Q: The target is bS6, a protein of the small ribosomal subunit, here from a Nitrospirota bacterium. The binder is a nanobody.

Target sequence: MPQDYETLYIIKADLPDEDIDKEIESITKLVEPEEGASIIELNKWGKKRLAYSIKKQRYGFYVLLRFTAGSDVPGKLTRHFRFNENILKGIVVIYDHAAGREIEVVEKKPVTPAPAEESKSADTSNNEA

Starting nanobody: QVQLQESGGGLVQPGGSLRLSCAASGDVSQILIQGWYRQSPGKQRELVATIYFDGSTRHVYSVKGRFTISRENAKNAWYLQMNSLKPEDTGVYYCHAILGGLLQSWGQGTQVTVSS

Predicted structure:
């Protein structure tokens, strides 16, 4: 009985881009371990200032991942976030209203994500600790 | 530190409309996700609607087509337009924010009562 989930997680921003991509790939494979799982949407929000220091970091690389998986996956994700030194923080929640999914998802693709404001220049915080 | 304050709740007849407002103050540049939750008597707090950093929105099925979340970044405010209100929409509505580092902030709540 799969459900839809959403996870938002933060990777150390001082890693090389290749290592950030490896972390994203690892988490994606963790939620997609077998044939029944699927990715709904993966959004790299990029580097952003943290509201407070985490592991001596002031910036983090934010990723939003929505996926369909079995009910054991949130626990696996939580353990991965807890024990992975490269993950600053992460949360997993049920992505409500899979009921619309059950009514029949004849829609071909999720809505196009992409407003062009992914550049960080517009969102620079001036008041972080 | 982000402080949130709701306004706009009240008593309204079935079929009526209300617009809730959330004003944010403090380190508002750290807000990544804005939302509204509600709590009906005897029930757990439930999500109503969310706006994410990238501008995408999500509404729970029970309010889709009737409620619309929106925001004004210049005012550090977001809103819930509630149309075609039903008695089952009665509850305390809370604005909610997720900040950098995934810290959460909640408002104190505003009562919405839909009754004839």

What is the site like?

A: It is mostly strands, mixing nonpolar and charged side chains, plus a loop carrying target L50, A51, Y52 and I54. Numbering is sequential along each chain, with no antibody scheme. All structures and outcomes here are computed rather than measured, so real binding may differ.

Q: Do D27→N in CDR1 and Y52→L in CDR2 make the nanobody stickier?

A: No, it is predicted to be about equally sticky. The mutations remove a negative charge and an aromatic ring, but neither design docks reliably, so there are no contacts to compare. The starting design remains the baseline, the best so far on which each candidate is built.

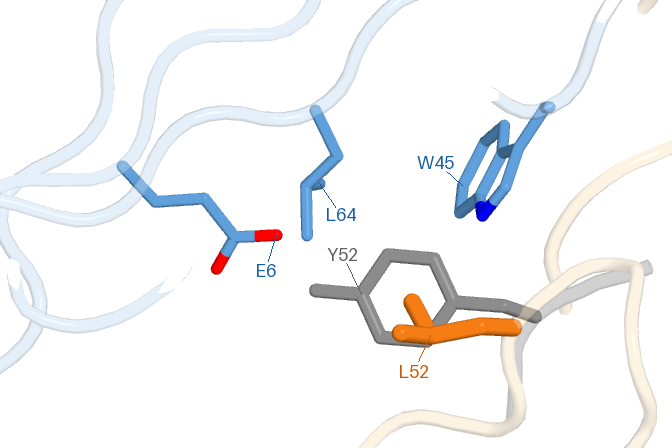
Binder Y52→L near target E6, W45 and L64, with the old side chain gray, the new one orange and target residues blue. Dashes in these pictures mark polar contacts in a single prediction; some don't hold up in repeat predictions, and the text doesn't count them.

Q: Is I33→Y in CDR1 an upgrade over the baseline?

A: No, it is a sideways move in predicted binding. A larger, aromatic side chain still leaves the nanobody's placement uncertain, and I33 stays.

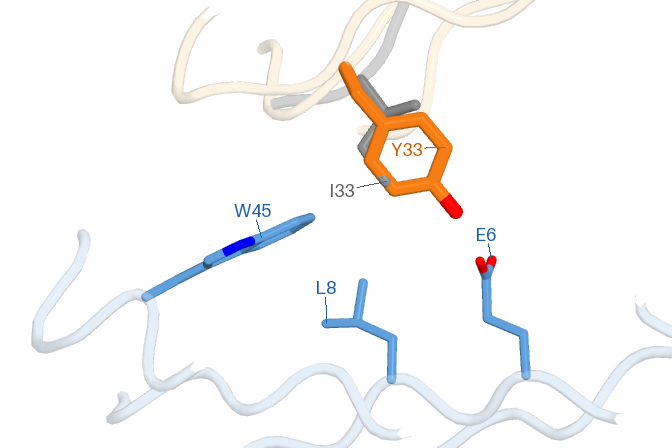
Binder I33→Y near target E6, L8 and W45.

Q: Does G101→R in CDR3 leave binding intact?

A: No, it is expected to impair binding, and is dropped. A flexible glycine becomes long and positively charged, but without a trustworthy pose, no contact explains the loss.

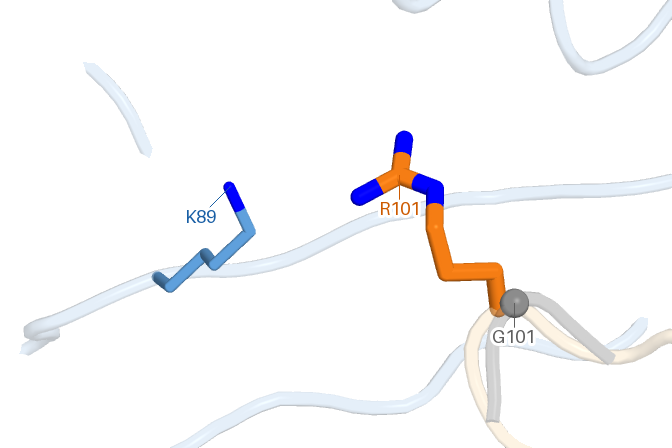
Binder G101→R with target K89.

Q: Do G101→N and L103→D, both in CDR3, make a better binder?

A: Yes, they are predicted to, and a well-defined pose appears. Binder N101 rests against target Y52 and I54 and makes a backbone hydrogen bond to target K89. Binder D103 forms a salt bridge with that same lysine, which leucine cannot do. The charge pairing plausibly helps, though neither mutation can be credited alone. Both enter the baseline.

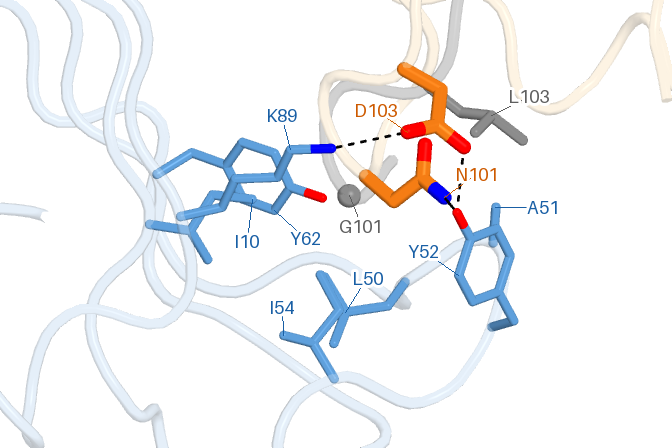
Binder G101→N and L103→D among target residues including Y52, I54 and K89.

Q: Tell me whether the candidate with F53→H in CDR2 gains or loses affinity.

A: It gains predicted affinity and becomes the baseline. Binder F53 lies against target W45 and K48, whereas the smaller, more polar histidine only grazes target K48 and E117. Those local contacts don't explain the gain. It may come from the accompanying shift in pose, which brings binder framework residue V60 onto target Y95.

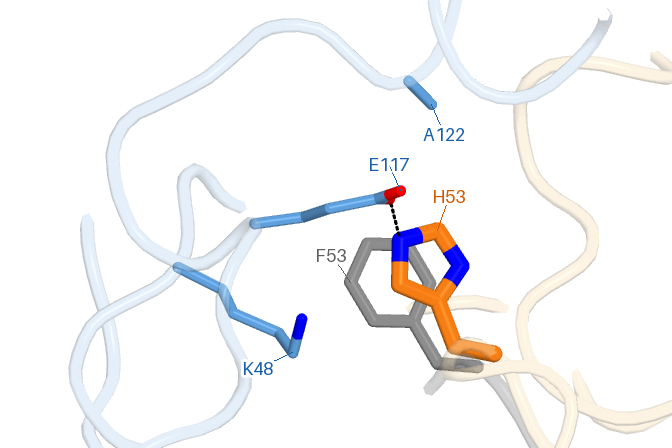
Binder F53→H with target K48, E117 and A122.

Q: Q30→M in CDR1: good idea or bad idea for binding?

A: Bad idea; predicted binding drops. Glutamine and the less polar methionine both sit against target A51, so the mutation finds no new partner. The pose moves, but the contacts offer no clear cause.

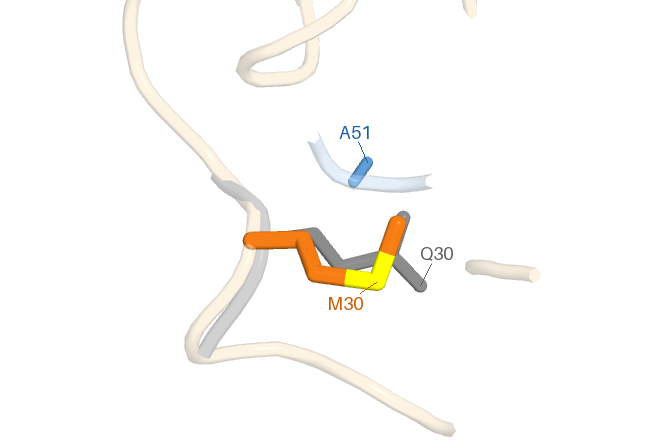
Binder Q30→M beside target A51.

Q: Does an aromatic ring there, Q30→F, make the nanobody stickier?

A: No, it is modelled as less sticky. The ring also meets target A51, but the nanobody shifts. Its V60 leaves target Y95, and its Y61 loses a backbone hydrogen bond to target D96. Extra hydrophobicity here seems to buy nothing, so Q30 stays.

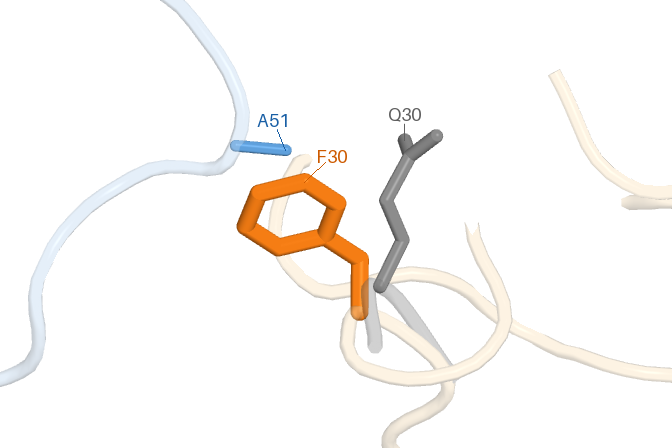
Binder Q30→F beside target A51.

Q: Are I33→L in CDR1 and H53→L in CDR2 together an upgrade?

A: No, they are a predicted downgrade, and neither is kept. Binder I33 packs against target W45, while L33, branched farther from the backbone, only brushes target L8 and W45. Binder L53 does settle on W45 in the altered pose. That may not repay the looser fit at 33, but the two effects can't be separated.

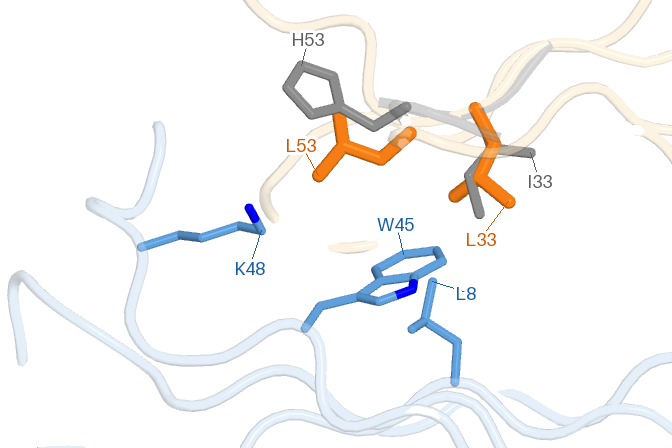
Binder I33→L and H53→L with target L8, W45 and K48.

Q: Does L102→M in CDR3 leave binding intact?

A: No, it severely impairs computed binding. Binder L102 nestles into a largely nonpolar patch formed by target L8, I10, K89, G90 and I91. Methionine reaches target Y9 but loses G90. As the pose shifts, binder H59 gains a backbone hydrogen bond to target Y95 while binder V60 comes off it. The patch probably prefers leucine's compact, branched shape to a longer, flexible chain. L102 stays.

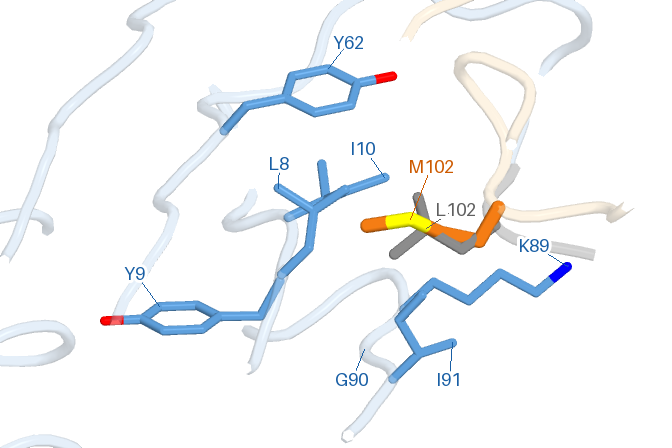
Binder L102→M among target residues including L8, Y9, I10 and I91.

Q: Do Q30→W in CDR1 and R58→V in CDR2 make a better binder?

A: No, a far worse one by prediction. Binder W30 adds target L50 to the A51 contact. Binder R58 lies against target Y95 and R66, close to the latter's like charge, whereas V58 touches target H97 instead.

The nanobody moves, and although its H53 now presses on target K48, its L47 and V60 leave target Y95 and its Y61 loses the bond to target D96. These framework losses may outweigh the gains, but neither mutation can be singled out. Both are dropped.

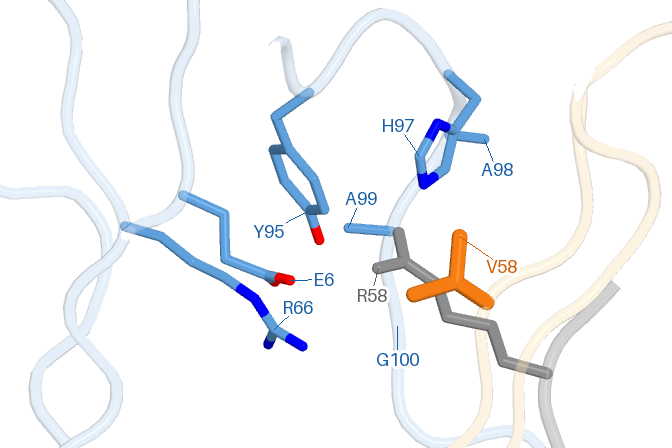
Binder R58→V with target residues including R66, Y95 and H97.

Q: Does the L102→D candidate gain or lose affinity?

A: It loses a great deal of predicted affinity and is discarded. Leucine's fit against target L8, I10 and I91 gives way to no dependable pose at all. Aspartate is short and charged, and burying it on that greasy surface would likely cost its contact with water for little return.

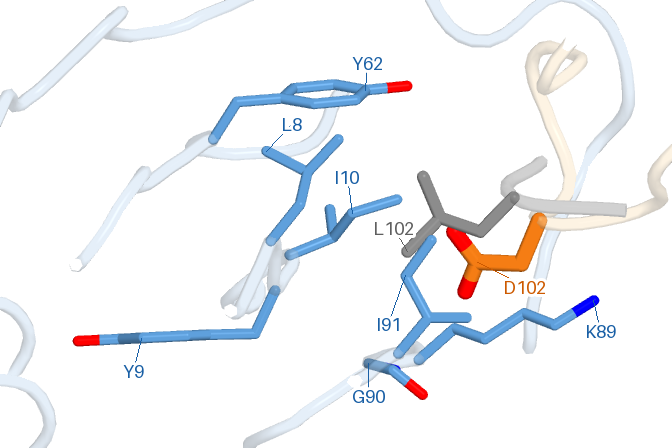
Binder L102→D overlaid on the earlier pose, near target L8, I10, K89 and I91.

Q: R58→L by itself: good idea or bad idea?

A: Bad idea; modelled binding falls, so R58 stays. Leucine keeps the contact with target Y95 and removes the positive charge beside target R66, which sounds helpful. Yet the pose shifts, parting binder V60 from target Y95 and binder Y61 from target D96. Arginine may support an orientation worth more than the repulsion costs.

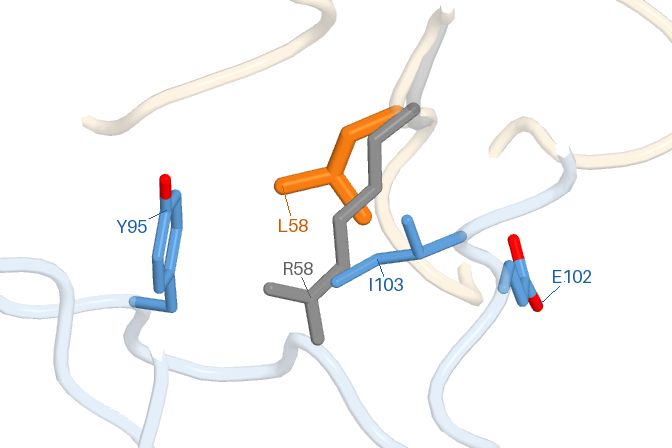
Binder R58→L with target Y95, E102 and I103.

Q: Does pairing R58→L with T50→W, also in CDR2, make the nanobody stickier?

A: No, it is expected to be less sticky than the baseline. Binder T50 hardly reaches target Y95, while the bulky W50 leans on target E6 and V93, and L58 still meets Y95. However, the shifted nanobody loses both V60's packing and Y61's backbone hydrogen bond with target D96. The added bulk apparently fails to compensate, and neither mutation is kept.

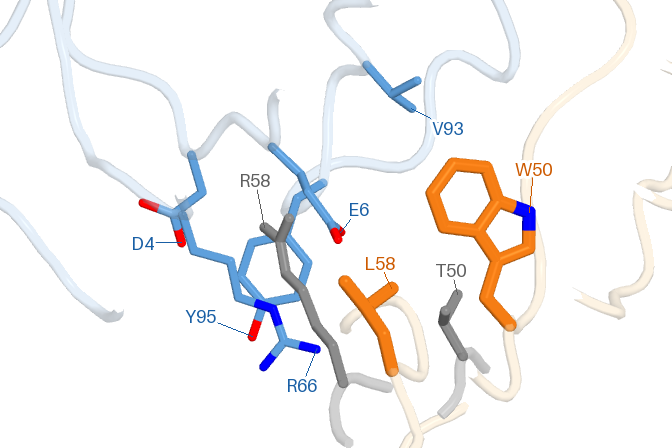
Binder T50→W and R58→L with target residues including E6, R66, V93 and Y95.

Q: Is Y52→F in the binder's CDR2 an upgrade?

A: No, it is a steep downgrade in predicted binding, and is rejected. Binder Y52 hydrogen-bonds to target E6 and packs against E6, W45 and L64. With phenylalanine, the nanobody has no reliable placement. Only the hydroxyl is missing, which suggests that the bond to E6 matters greatly. The earlier candidate containing Y52→L had no settled pose to lose.

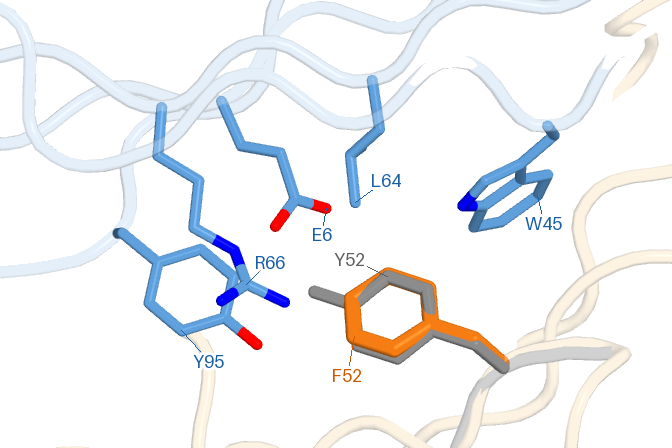
Binder Y52→F overlaid on the earlier pose, near target E6, W45 and L64.

Q: Does binder Y52→F combined with R58→D leave binding intact?

A: No, predicted binding is badly impaired, and the baseline stands. Aspartate could in principle attract target R66, but no convincing pose emerges. Since Y52→F is very damaging alone, this says little about R58→D itself.

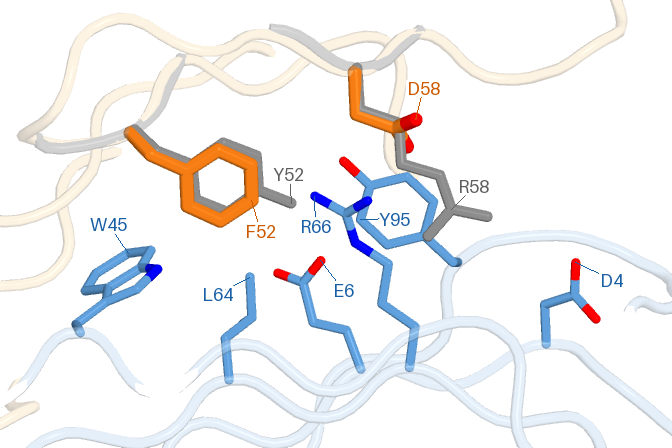
Binder Y52→F and R58→D overlaid on the earlier pose, near target E6, W45, R66 and Y95.

Q: Does L102→E make a better binder?

A: No, it is computed to be a much worse one, so leucine remains. Glutamate reaches farther than aspartate, but the nanobody again loses its defined pose. The patch around target L8, I10 and I91 seems to reject a negative charge, even with target K89 nearby.

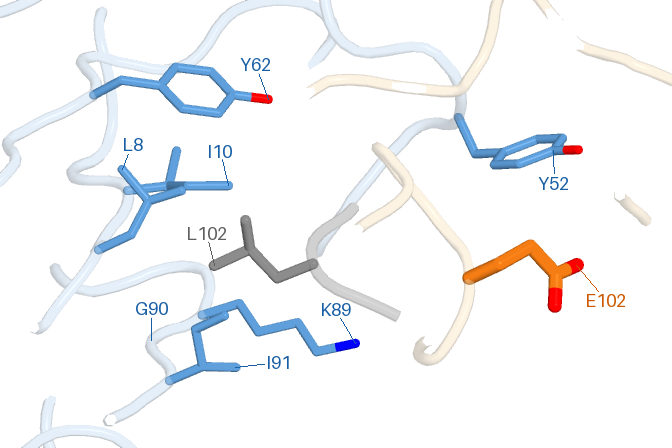
Binder L102→E overlaid on the earlier pose, near target L8, I10, K89 and I91.

Q: Tell me whether binder Y52→H gains or loses affinity.

A: It gains predicted affinity and joins the baseline. Histidine keeps the hydrogen bond to target E6 and the contact with L64, though not tyrosine's packing on E6 and W45. That supports the idea that this position needs a polar group for E6.

The pose also adjusts. Binder N101 now touches target L50 and hydrogen-bonds to the backbone of target A51 and Y52. Those bonds may outweigh binder Q30 leaving target A51 and binder V60 leaving target Y95 and D96.

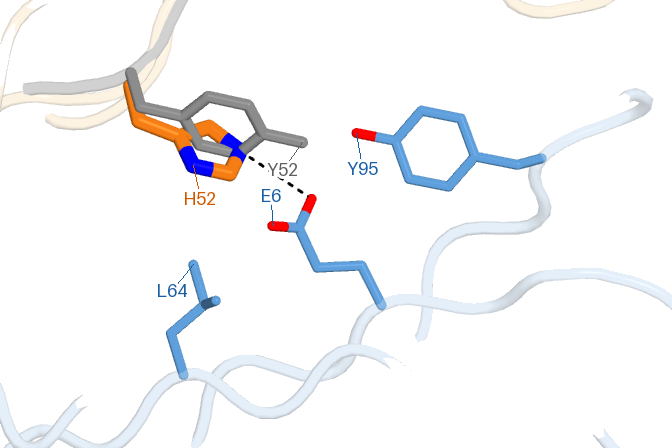
Binder Y52→H with target E6, L64 and Y95.

Q: G100→V in the binder's CDR3: good idea or bad idea?

A: Good idea; predicted affinity rises, and the mutation is kept. Glycine offers only a backbone hydrogen bond to target Y62. Valine preserves it and adds packing against target A51 and Y62, probably filling space that glycine leaves empty. The shift in pose also returns binder Q30 to target A51 and sets binder H53 against target K48.

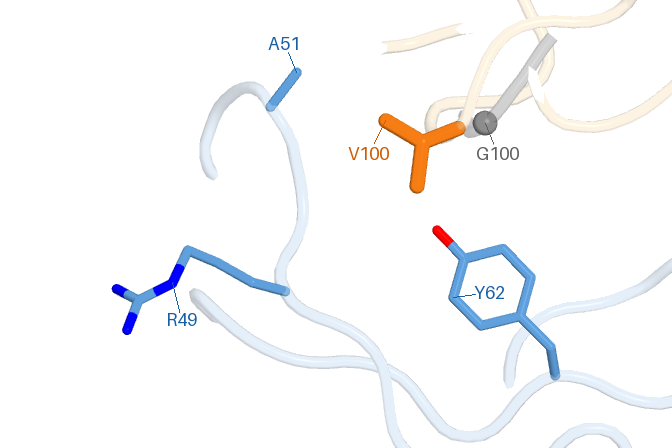
Binder G100→V with target R49, A51 and Y62.

Q: Which design is best overall?

A: The one carrying Y52→H, F53→H, G100→V, G101→N and L103→D. It is predicted to bind far better than the start, with a confidently modelled interface.

Final nanobody: QVQLQESGGGLVQPGGSLRLSCAASGDVSQILIQGWYRQSPGKQRELVATIHHDGSTRHVYSVKGRFTISRENAKNAWYLQMNSLKPEDTGVYYCHAILVNLDQSWGQGTQVTVSS

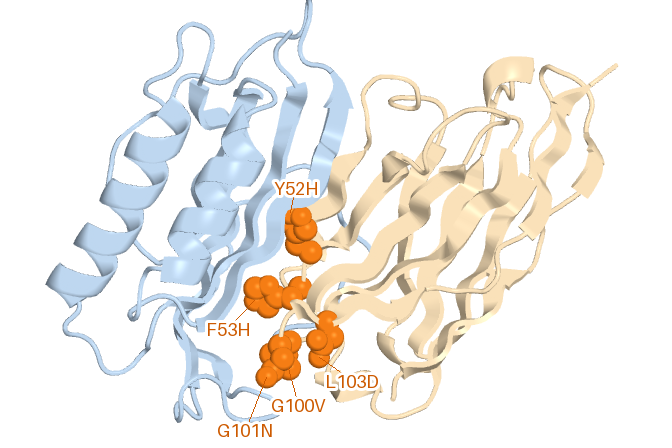
The whole final complex, with the target pale blue, the binder pale orange and side chains that differ from the start as orange spheres.

Q: What does this target want from a binder?

A: The predictions favor a CDR3 that combines close packing with well-placed polar groups. That means leucine at 102 for the patch around target L8, I10 and I91, and a small nonpolar valine at 100 for target A51 and Y62. Alongside them, an amide at 101 bonds to the target's loop backbone, and an acid at 103 pairs with target K89 and hydrogen-bonds to target Y52.

In CDR2, they favor polar rings: H52 bonds to target E6, while H53, in the final pose, rests on target W45 and bonds to K48. Binder Q30, I33 and R58 are best retained, the last ending up in a salt bridge with target E41.

They argue against acids or methionine at binder 102, a ring that cannot hydrogen-bond at 52, and hydrophobic replacements at 30 or 58. A new local contact often comes with lost framework contacts at target Y95 and D96, so each mutation is best judged across the whole interface.